The binder covered one face of a long, alanine-rich helix and a small neighboring patch of loop and strand on its target, large ribosomal subunit protein bL9 from Candidatus Peregrinibacteria. All structures and binding outcomes described here were predicted by computer, and none was measured.

Target sequence: MEILLLEDLPGIGKKNDLLIVGDGYAMNKLLPNRMALVATPTVRRRYAEQIRRRAMEKAAEVAAQQAGGSQIQGKKITIAKKATKTGKLYAAVAEKLIADEIKKQLKVAVKEDAITVAEPIKSLGTHTVNVVLAGIAHSLTVEVTQEK

Starting binder, 75 residues: SYEAKARAILAYARPVLVEIRRLGLDRDPALRRPQRLLRRGIRKLDRGEIPGEDEMYQVALAFLEVLEAMERANQ

The binder met this surface with its first and third helices. Its nonpolar and aromatic side chains lay along the target helix from Arg52 to Gln66, and the end of helix 3 reached target Gly135 and Ile136. Each trial made paired replacements in the current lead, the best binder so far, beginning with this design.

Trial 1 made Tyr57Asp/Leu64Asp in helix 3, where Tyr57 had rested on target Arg52 and Ala55, and Leu64 on target Lys58 and Ala59. Predicted affinity fell, and the starting design was kept. The variant could not be placed reliably. Although both aspartates might have met positive charges, these sites probably needed larger side chains that could pack against the target.

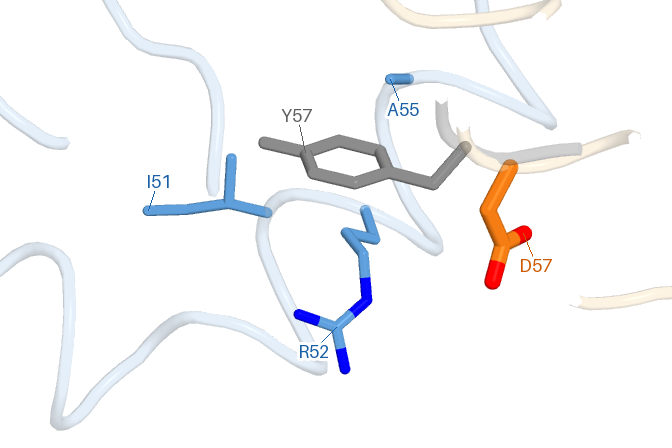
Tyr57Asp is shown with target Ile51, Arg52 and Ala55, with the old side chain in gray, the new one in orange and target residues in blue. Dashes in these pictures mark polar contacts in a single prediction; the text goes by what most predictions agree on, which may be fewer bonds.

Trial 2 introduced Ala8Leu/Leu64Phe. Ala8, in helix 1, had only grazed target Ala63, while Leu64 lay against target Lys58 and Ala59. The pair was computed to be favorable and became the current lead. Leu8 covered target Ala60, Ala63 and Ala64, and Phe64 kept its predecessor's partners, though binder Ala60 and Leu67 lost some packing. Alanines leave room on a helix surface, which the longer leucine plausibly filled.

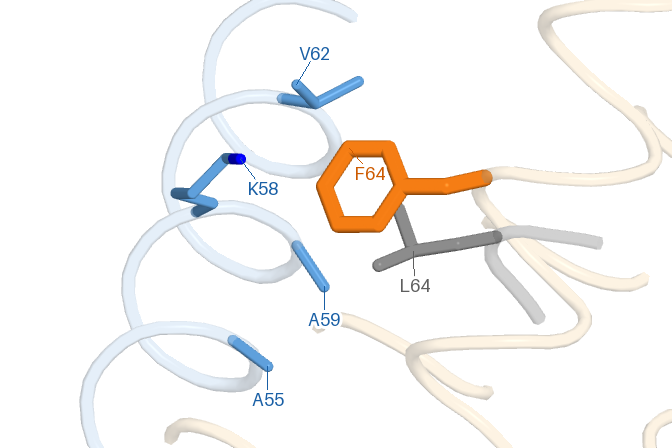
Leu64Phe is shown with target Ala55, Lys58, Ala59 and Val62.

In trial 3, Ala6Tyr/Asp54Tyr replaced an alanine at the edge of target Met56 and an aspartate salt-bridged to target Arg52. The variant ranked far worse. Neither tyrosine made much contact, and Leu8 lost target Ala63, although binder Lys5 and Leu67 gained packing. Giving up the charge pair may have contributed.

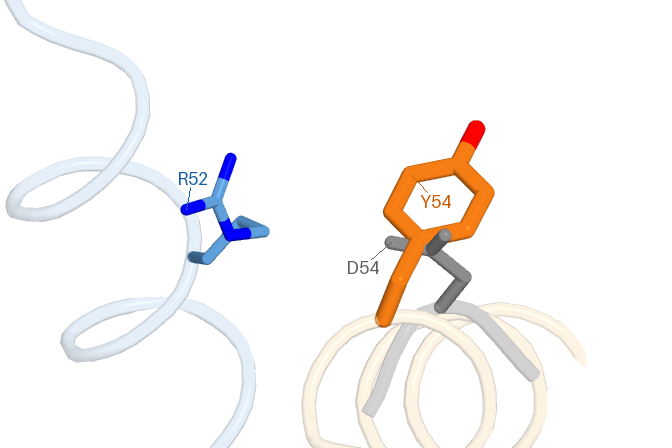
Asp54Tyr is shown with target Arg52.

Trial 4 tested Glu53Asp/Phe63Tyr in helix 3. Glu53 had packed against target Arg52 and formed a salt bridge with it, and Phe63 had sat on target Ala59 and Val62. The pair was predicted to be neutral and was not adopted. Asp53 preserved both interactions, while Tyr63 added contact with target Ala63 and a hydrogen bond to target Gln66. That bond may only have repaid the cost of taking the hydroxyl out of water.

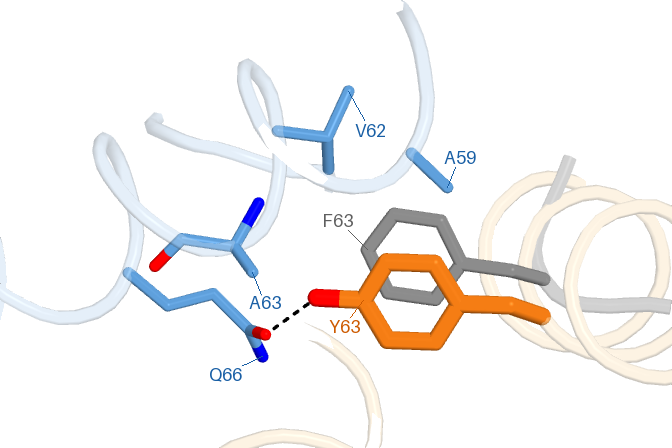
Phe63Tyr appears with target Ala59, Val62, Ala63 and Gln66.

Trial 5, Ala6Trp/Glu71Phe, changed two peripheral residues that had brushed target Met56 and Gly135, respectively. Predicted affinity fell sharply. No dependable binding arrangement emerged, and the slight original contacts did not explain so large a loss.

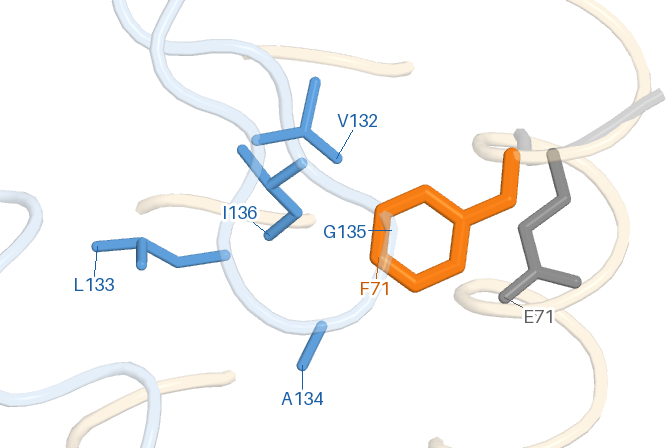
Glu71Phe, laid onto the earlier design's pose, is shown with target residues Val132 through Ile136.

Trial 6 combined Leu8Val/Ala60Phe. Leu8 had covered target Ala60, Ala63 and Ala64, and the binder's own Ala60 had lightly touched target Ala55, Met56 and Ala59. The combination was predicted to be strongly deleterious, and the binder's position became uncertain. A phenyl ring in the middle of the interface may have wedged the helices apart, while valine offered less reach than leucine and generally suits helices less well.

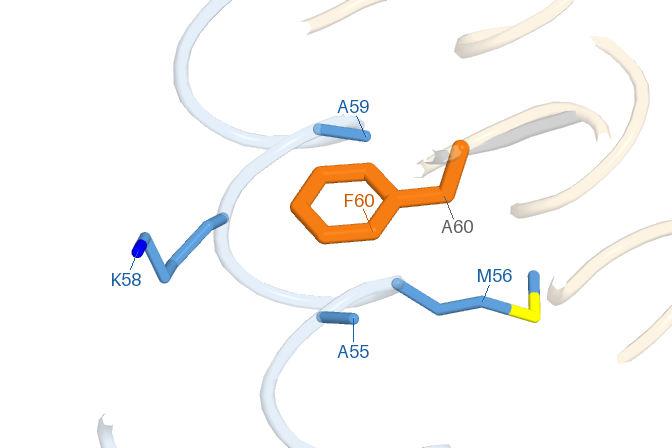
Ala60Phe, laid onto the earlier design's pose, is shown with target Ala55, Met56, Lys58 and Ala59.

In trial 7, Tyr2Phe/Tyr57Asp altered the tyrosine lying on target Met56 and the one lying on target Arg52 and Ala55. This was computed to be highly unfavorable, with no trustworthy model of the complex. Position 2 lost only a hydroxyl, so removal of the ring at 57 was the likelier cause, in keeping with trial 1.

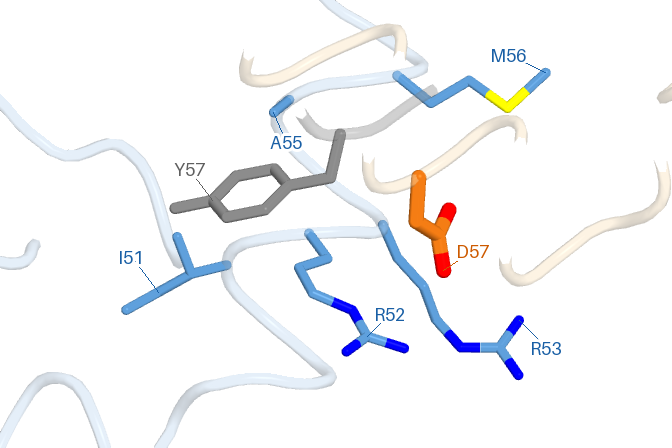
Tyr57Asp appears with target Ile51, Arg52, Arg53, Ala55 and Met56.

Trial 8 made Tyr12Gly/Pro15Arg in helix 1. Tyr12 had contacted target Ala63 and Gln66, hydrogen-bonding to the latter, whereas Pro15 had no consistent partner. Predicted affinity rose, and this variant became the current lead. Gly12 hardly reached the target, but Arg15 hydrogen-bonded to the backbone of target Ala63 and lay along target Gln66 and Ala67. Removing the ring probably made room for arginine, and removing proline may also have steadied the helix.

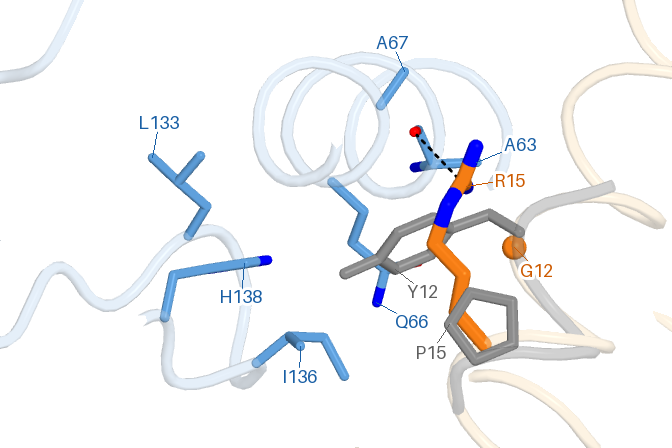
Tyr12Gly/Pro15Arg is shown with target Ala63, Gln66, Ala67 and Ile136.

Trial 9 tried Asp54Glu/Tyr57Phe. Asp54 had paired with target Arg52, and Tyr57 by then covered target Ile51, Arg52 and Ala55. Predicted affinity was about unchanged, so the current lead stayed. Phe57 retained those partners, while Glu54 lost the salt bridge. This suggested that the ring at 57 mattered more than its hydroxyl, and that the broken bridge alone had not caused the drop in trial 3.

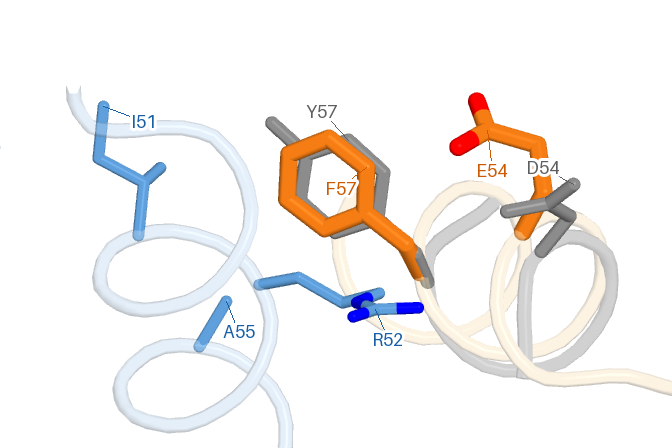
Asp54Glu/Tyr57Phe is drawn with target Ile51, Arg52 and Ala55.

Trial 10 introduced Arg15Glu/Phe64Trp. Arg15 had engaged target Ala63, Gln66 and Ala67, and Phe64 had leaned on target Lys58 and Ala59. The variant ranked worse. Glu15 merely skimmed target Gln66, and Trp64 exchanged target Ala59 for Val62. A glutamate side chain cannot donate a hydrogen bond to a backbone carbonyl, which likely accounted for part of the loss.

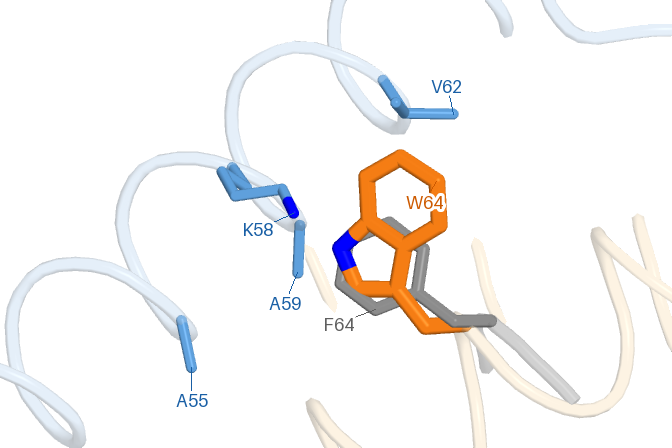
Phe64Trp is shown with target Ala55, Lys58, Ala59 and Val62.

In trial 11, Arg15Tyr/Glu19Ile replaced the arginine bonded to target Ala63 and a helix 1 glutamate resting on target Ile136. Predicted affinity fell steeply. Tyr15 packed against target Ala63 and Gln66, and Ile19 stayed on target Ile136, but the binder shifted and its Asp54 salt bridge broke. Aromatic packing was apparently a poor substitute for the backbone hydrogen bond.

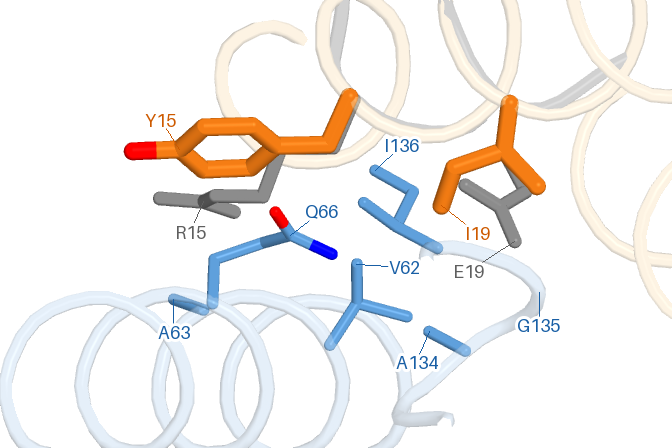
Arg15Tyr/Glu19Ile is shown with target Ala63, Gln66 and Ile136, with the old binder laid onto the new pose.

Trial 12, Gly12Tyr/Arg15Trp, restored tyrosine where glycine had scarcely met target Ala63 and Gln66, and replaced the arginine spanning target Ala63, Gln66 and Ala67. It ranked far worse. Tyr12 regained its packing, but Trp15 found no lasting contact. Binder Phe63 also lost target Ala63, while Phe64 gained target Val62. The packing at 12 seemingly could not make up for the missing arginine.

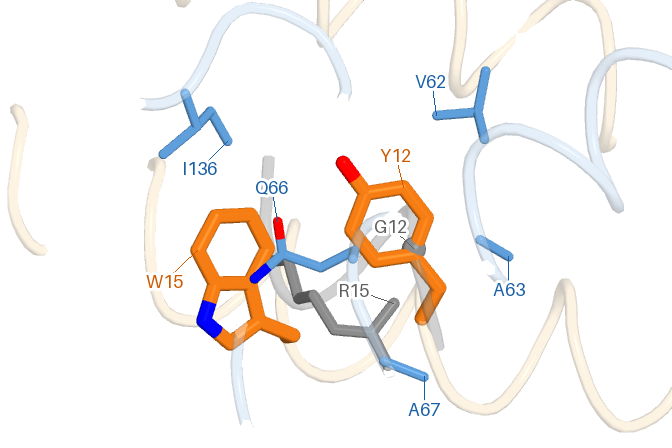
Gly12Tyr/Arg15Trp appears with target Val62, Ala63, Gln66, Ala67 and Ile136.

Trial 13 tested Gly12Arg/Met70Phe, changing the same glycine near target Ala63 and a helix 3 methionine that lay on target Gly135. The pair was computed to be unfavorable. Phe70 contacted target Ile136, and Arg12 settled on target Ala63 and Gln66, hydrogen-bonding to the glutamine. Meanwhile, Arg15 lost its backbone bond and its packing on target Gln66, so the two arginines probably competed for one site.

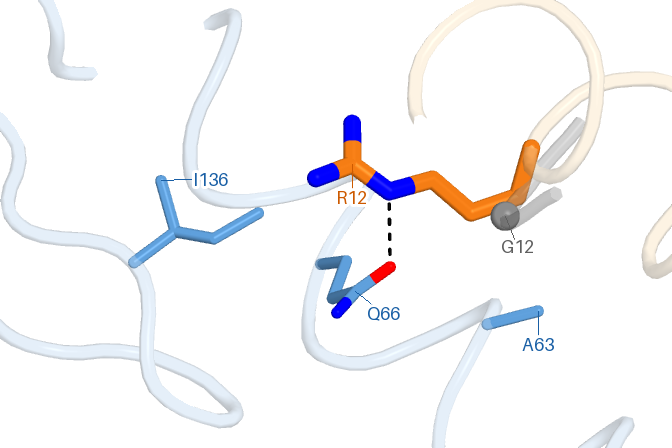
Gly12Arg is shown with target Ala63, Gln66 and Ile136.

Trial 14 made Leu8Lys/Tyr57Gln. Leu8 had occupied the target's alanine patch, and Tyr57 had covered target Ile51, Arg52 and Ala55. The replacements were predicted to be deleterious. Lys8 made only glancing contact, Gln57 kept target Arg52 alone, and the binder's Asp54 salt bridge disappeared. Flexible polar side chains seemed ill suited to these largely nonpolar surfaces.

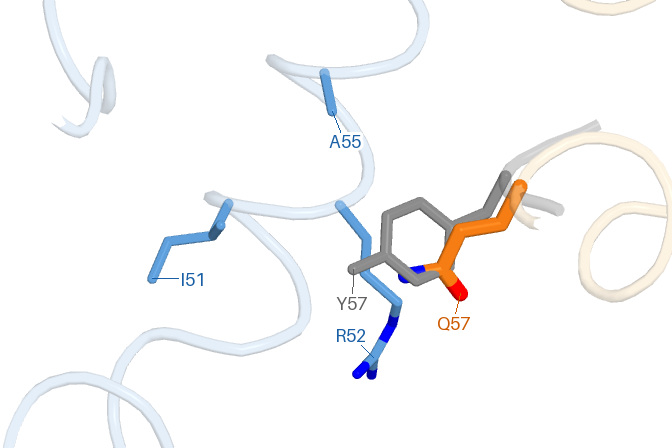
Tyr57Gln is drawn with target Ile51, Arg52 and Ala55.

In trial 15, Val16Ser/Asn74Ile changed a helix 1 valine that skirted target Gln66 and Ile136, and a helix 3 asparagine that just reached target Gly135. The variant ranked better and became the current lead. Ser16 hydrogen-bonded to target Gln66, and Ile74 lay on target Gly135. Binder Phe64 and Leu67 also gained target Ala55 and Ala134, respectively. Either replacement could have helped, since a hydroxyl suits a glutamine amide and glycine leaves backbone exposed for packing.

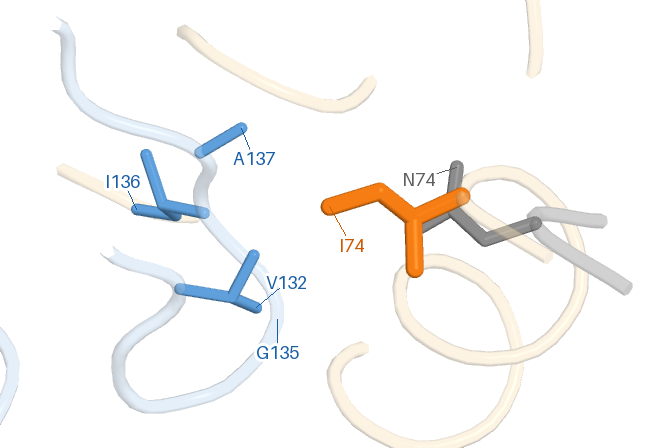
Asn74Ile is shown with target Val132, Gly135, Ile136 and Ala137.

Trial 16 introduced Gly12Thr/Ile74Leu. Gly12 had made little contact with target Ala63 and Gln66, and Ile74 had covered target Gly135. Predicted affinity fell. Thr12 packed against both helix residues and Leu74 added target Val132, but Leu8 lost target Ala60, and Arg15 lost its backbone bond and target Ala67. As in trial 13, a side chain at 12 appeared to gain contacts at its neighbors' expense.

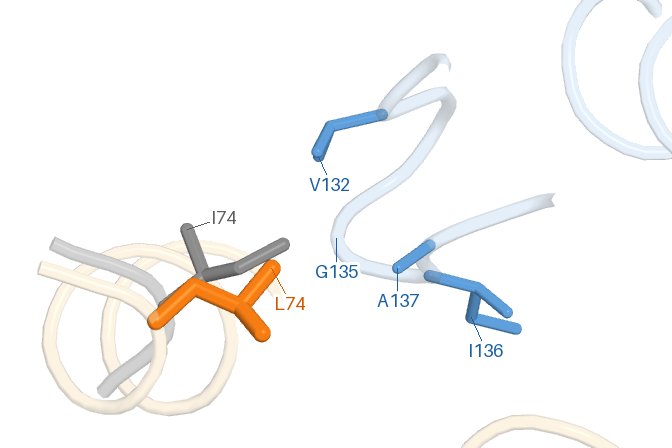
Ile74Leu appears with target Val132, Gly135, Ile136 and Ala137.

Trial 17 combined Tyr57Arg/Phe63Ser. Tyr57 had rested on target Arg52 and Ala55, and Phe63 on target Ala59, Val62, Ala63 and Gln66. The result was computed to be unfavorable. Arg57 touched only target Arg52, Ser63 had no stable partner, and Arg15 lost its backbone bond. Serine probably left a gap in the nonpolar center, and the new arginine brought like charges together.

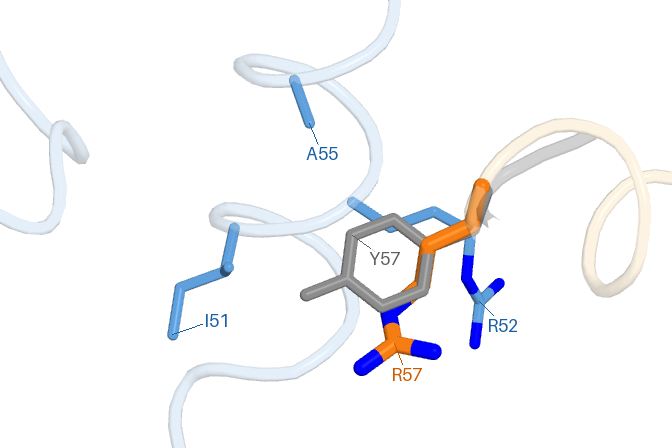
Tyr57Arg is shown with target Ile51, Arg52 and Ala55.

Trial 18 tested Ile9Val/Glu53Ala. Ile9 had packed against target Met56, Ala59 and Ala60, and Glu53 sat near the similarly charged target Glu49. The pair was predicted to be neutral and was not kept. Val9 held the same partners and Ala53 met target Arg52, while binder Tyr2, Phe63 and Phe64 lost some packing. Relief of charge repulsion may have offset those losses.

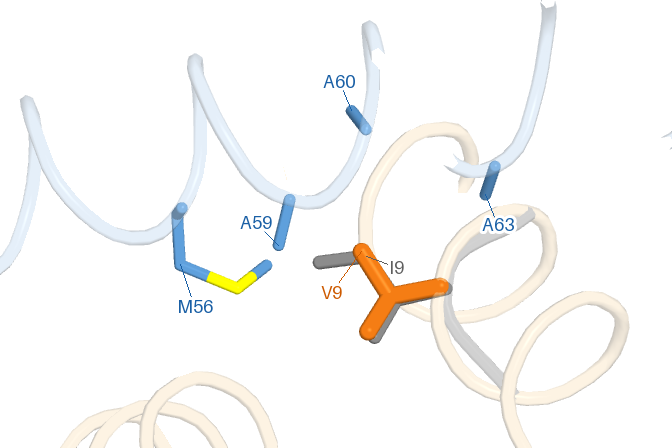
Ile9Val is drawn with target Met56, Ala59, Ala60 and Ala63.

The best design overall came from trial 15. It carried Ala8Leu/Tyr12Gly/Pro15Arg/Val16Ser/Leu64Phe/Asn74Ile, ranked far better than the start, and had a confidently predicted interface.

Final binder: SYEAKARLILAGARRSLVEIRRLGLDRDPALRRPQRLLRRGIRKLDRGEIPGEDEMYQVALAFFEVLEAMERAIQ

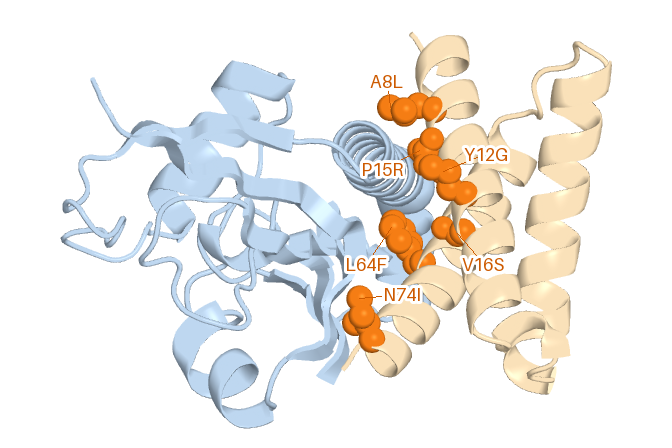
The whole final complex is shown with the target in pale blue, the binder in pale orange and the side chains that differ from the start as orange spheres.

Because replacements came in pairs, the preferences of single positions remained inferences. Along the target helix, the predictions favored a continuous nonpolar binder face: leucine at 8 over the alanines, isoleucine or valine at 9, tyrosine or phenylalanine at 57 and 63, and phenylalanine at 64. Around target Ala63 and Gln66, they favored hydrogen bonds from binder Arg15 and Ser16, with glycine at 12 leaving room. On the patch from target Ala134 to Ile136, the best-ranked design packed with Glu19, Leu67, Met70 and Ile74.

The predictions tolerated modest changes at binder positions 53 and 54. They went against variants with bulky rings at 6 or 60, with charged or nonaromatic polar residues at 8, 57, 63 or 64, or with Arg15 either replaced or crowded by a side chain at 12.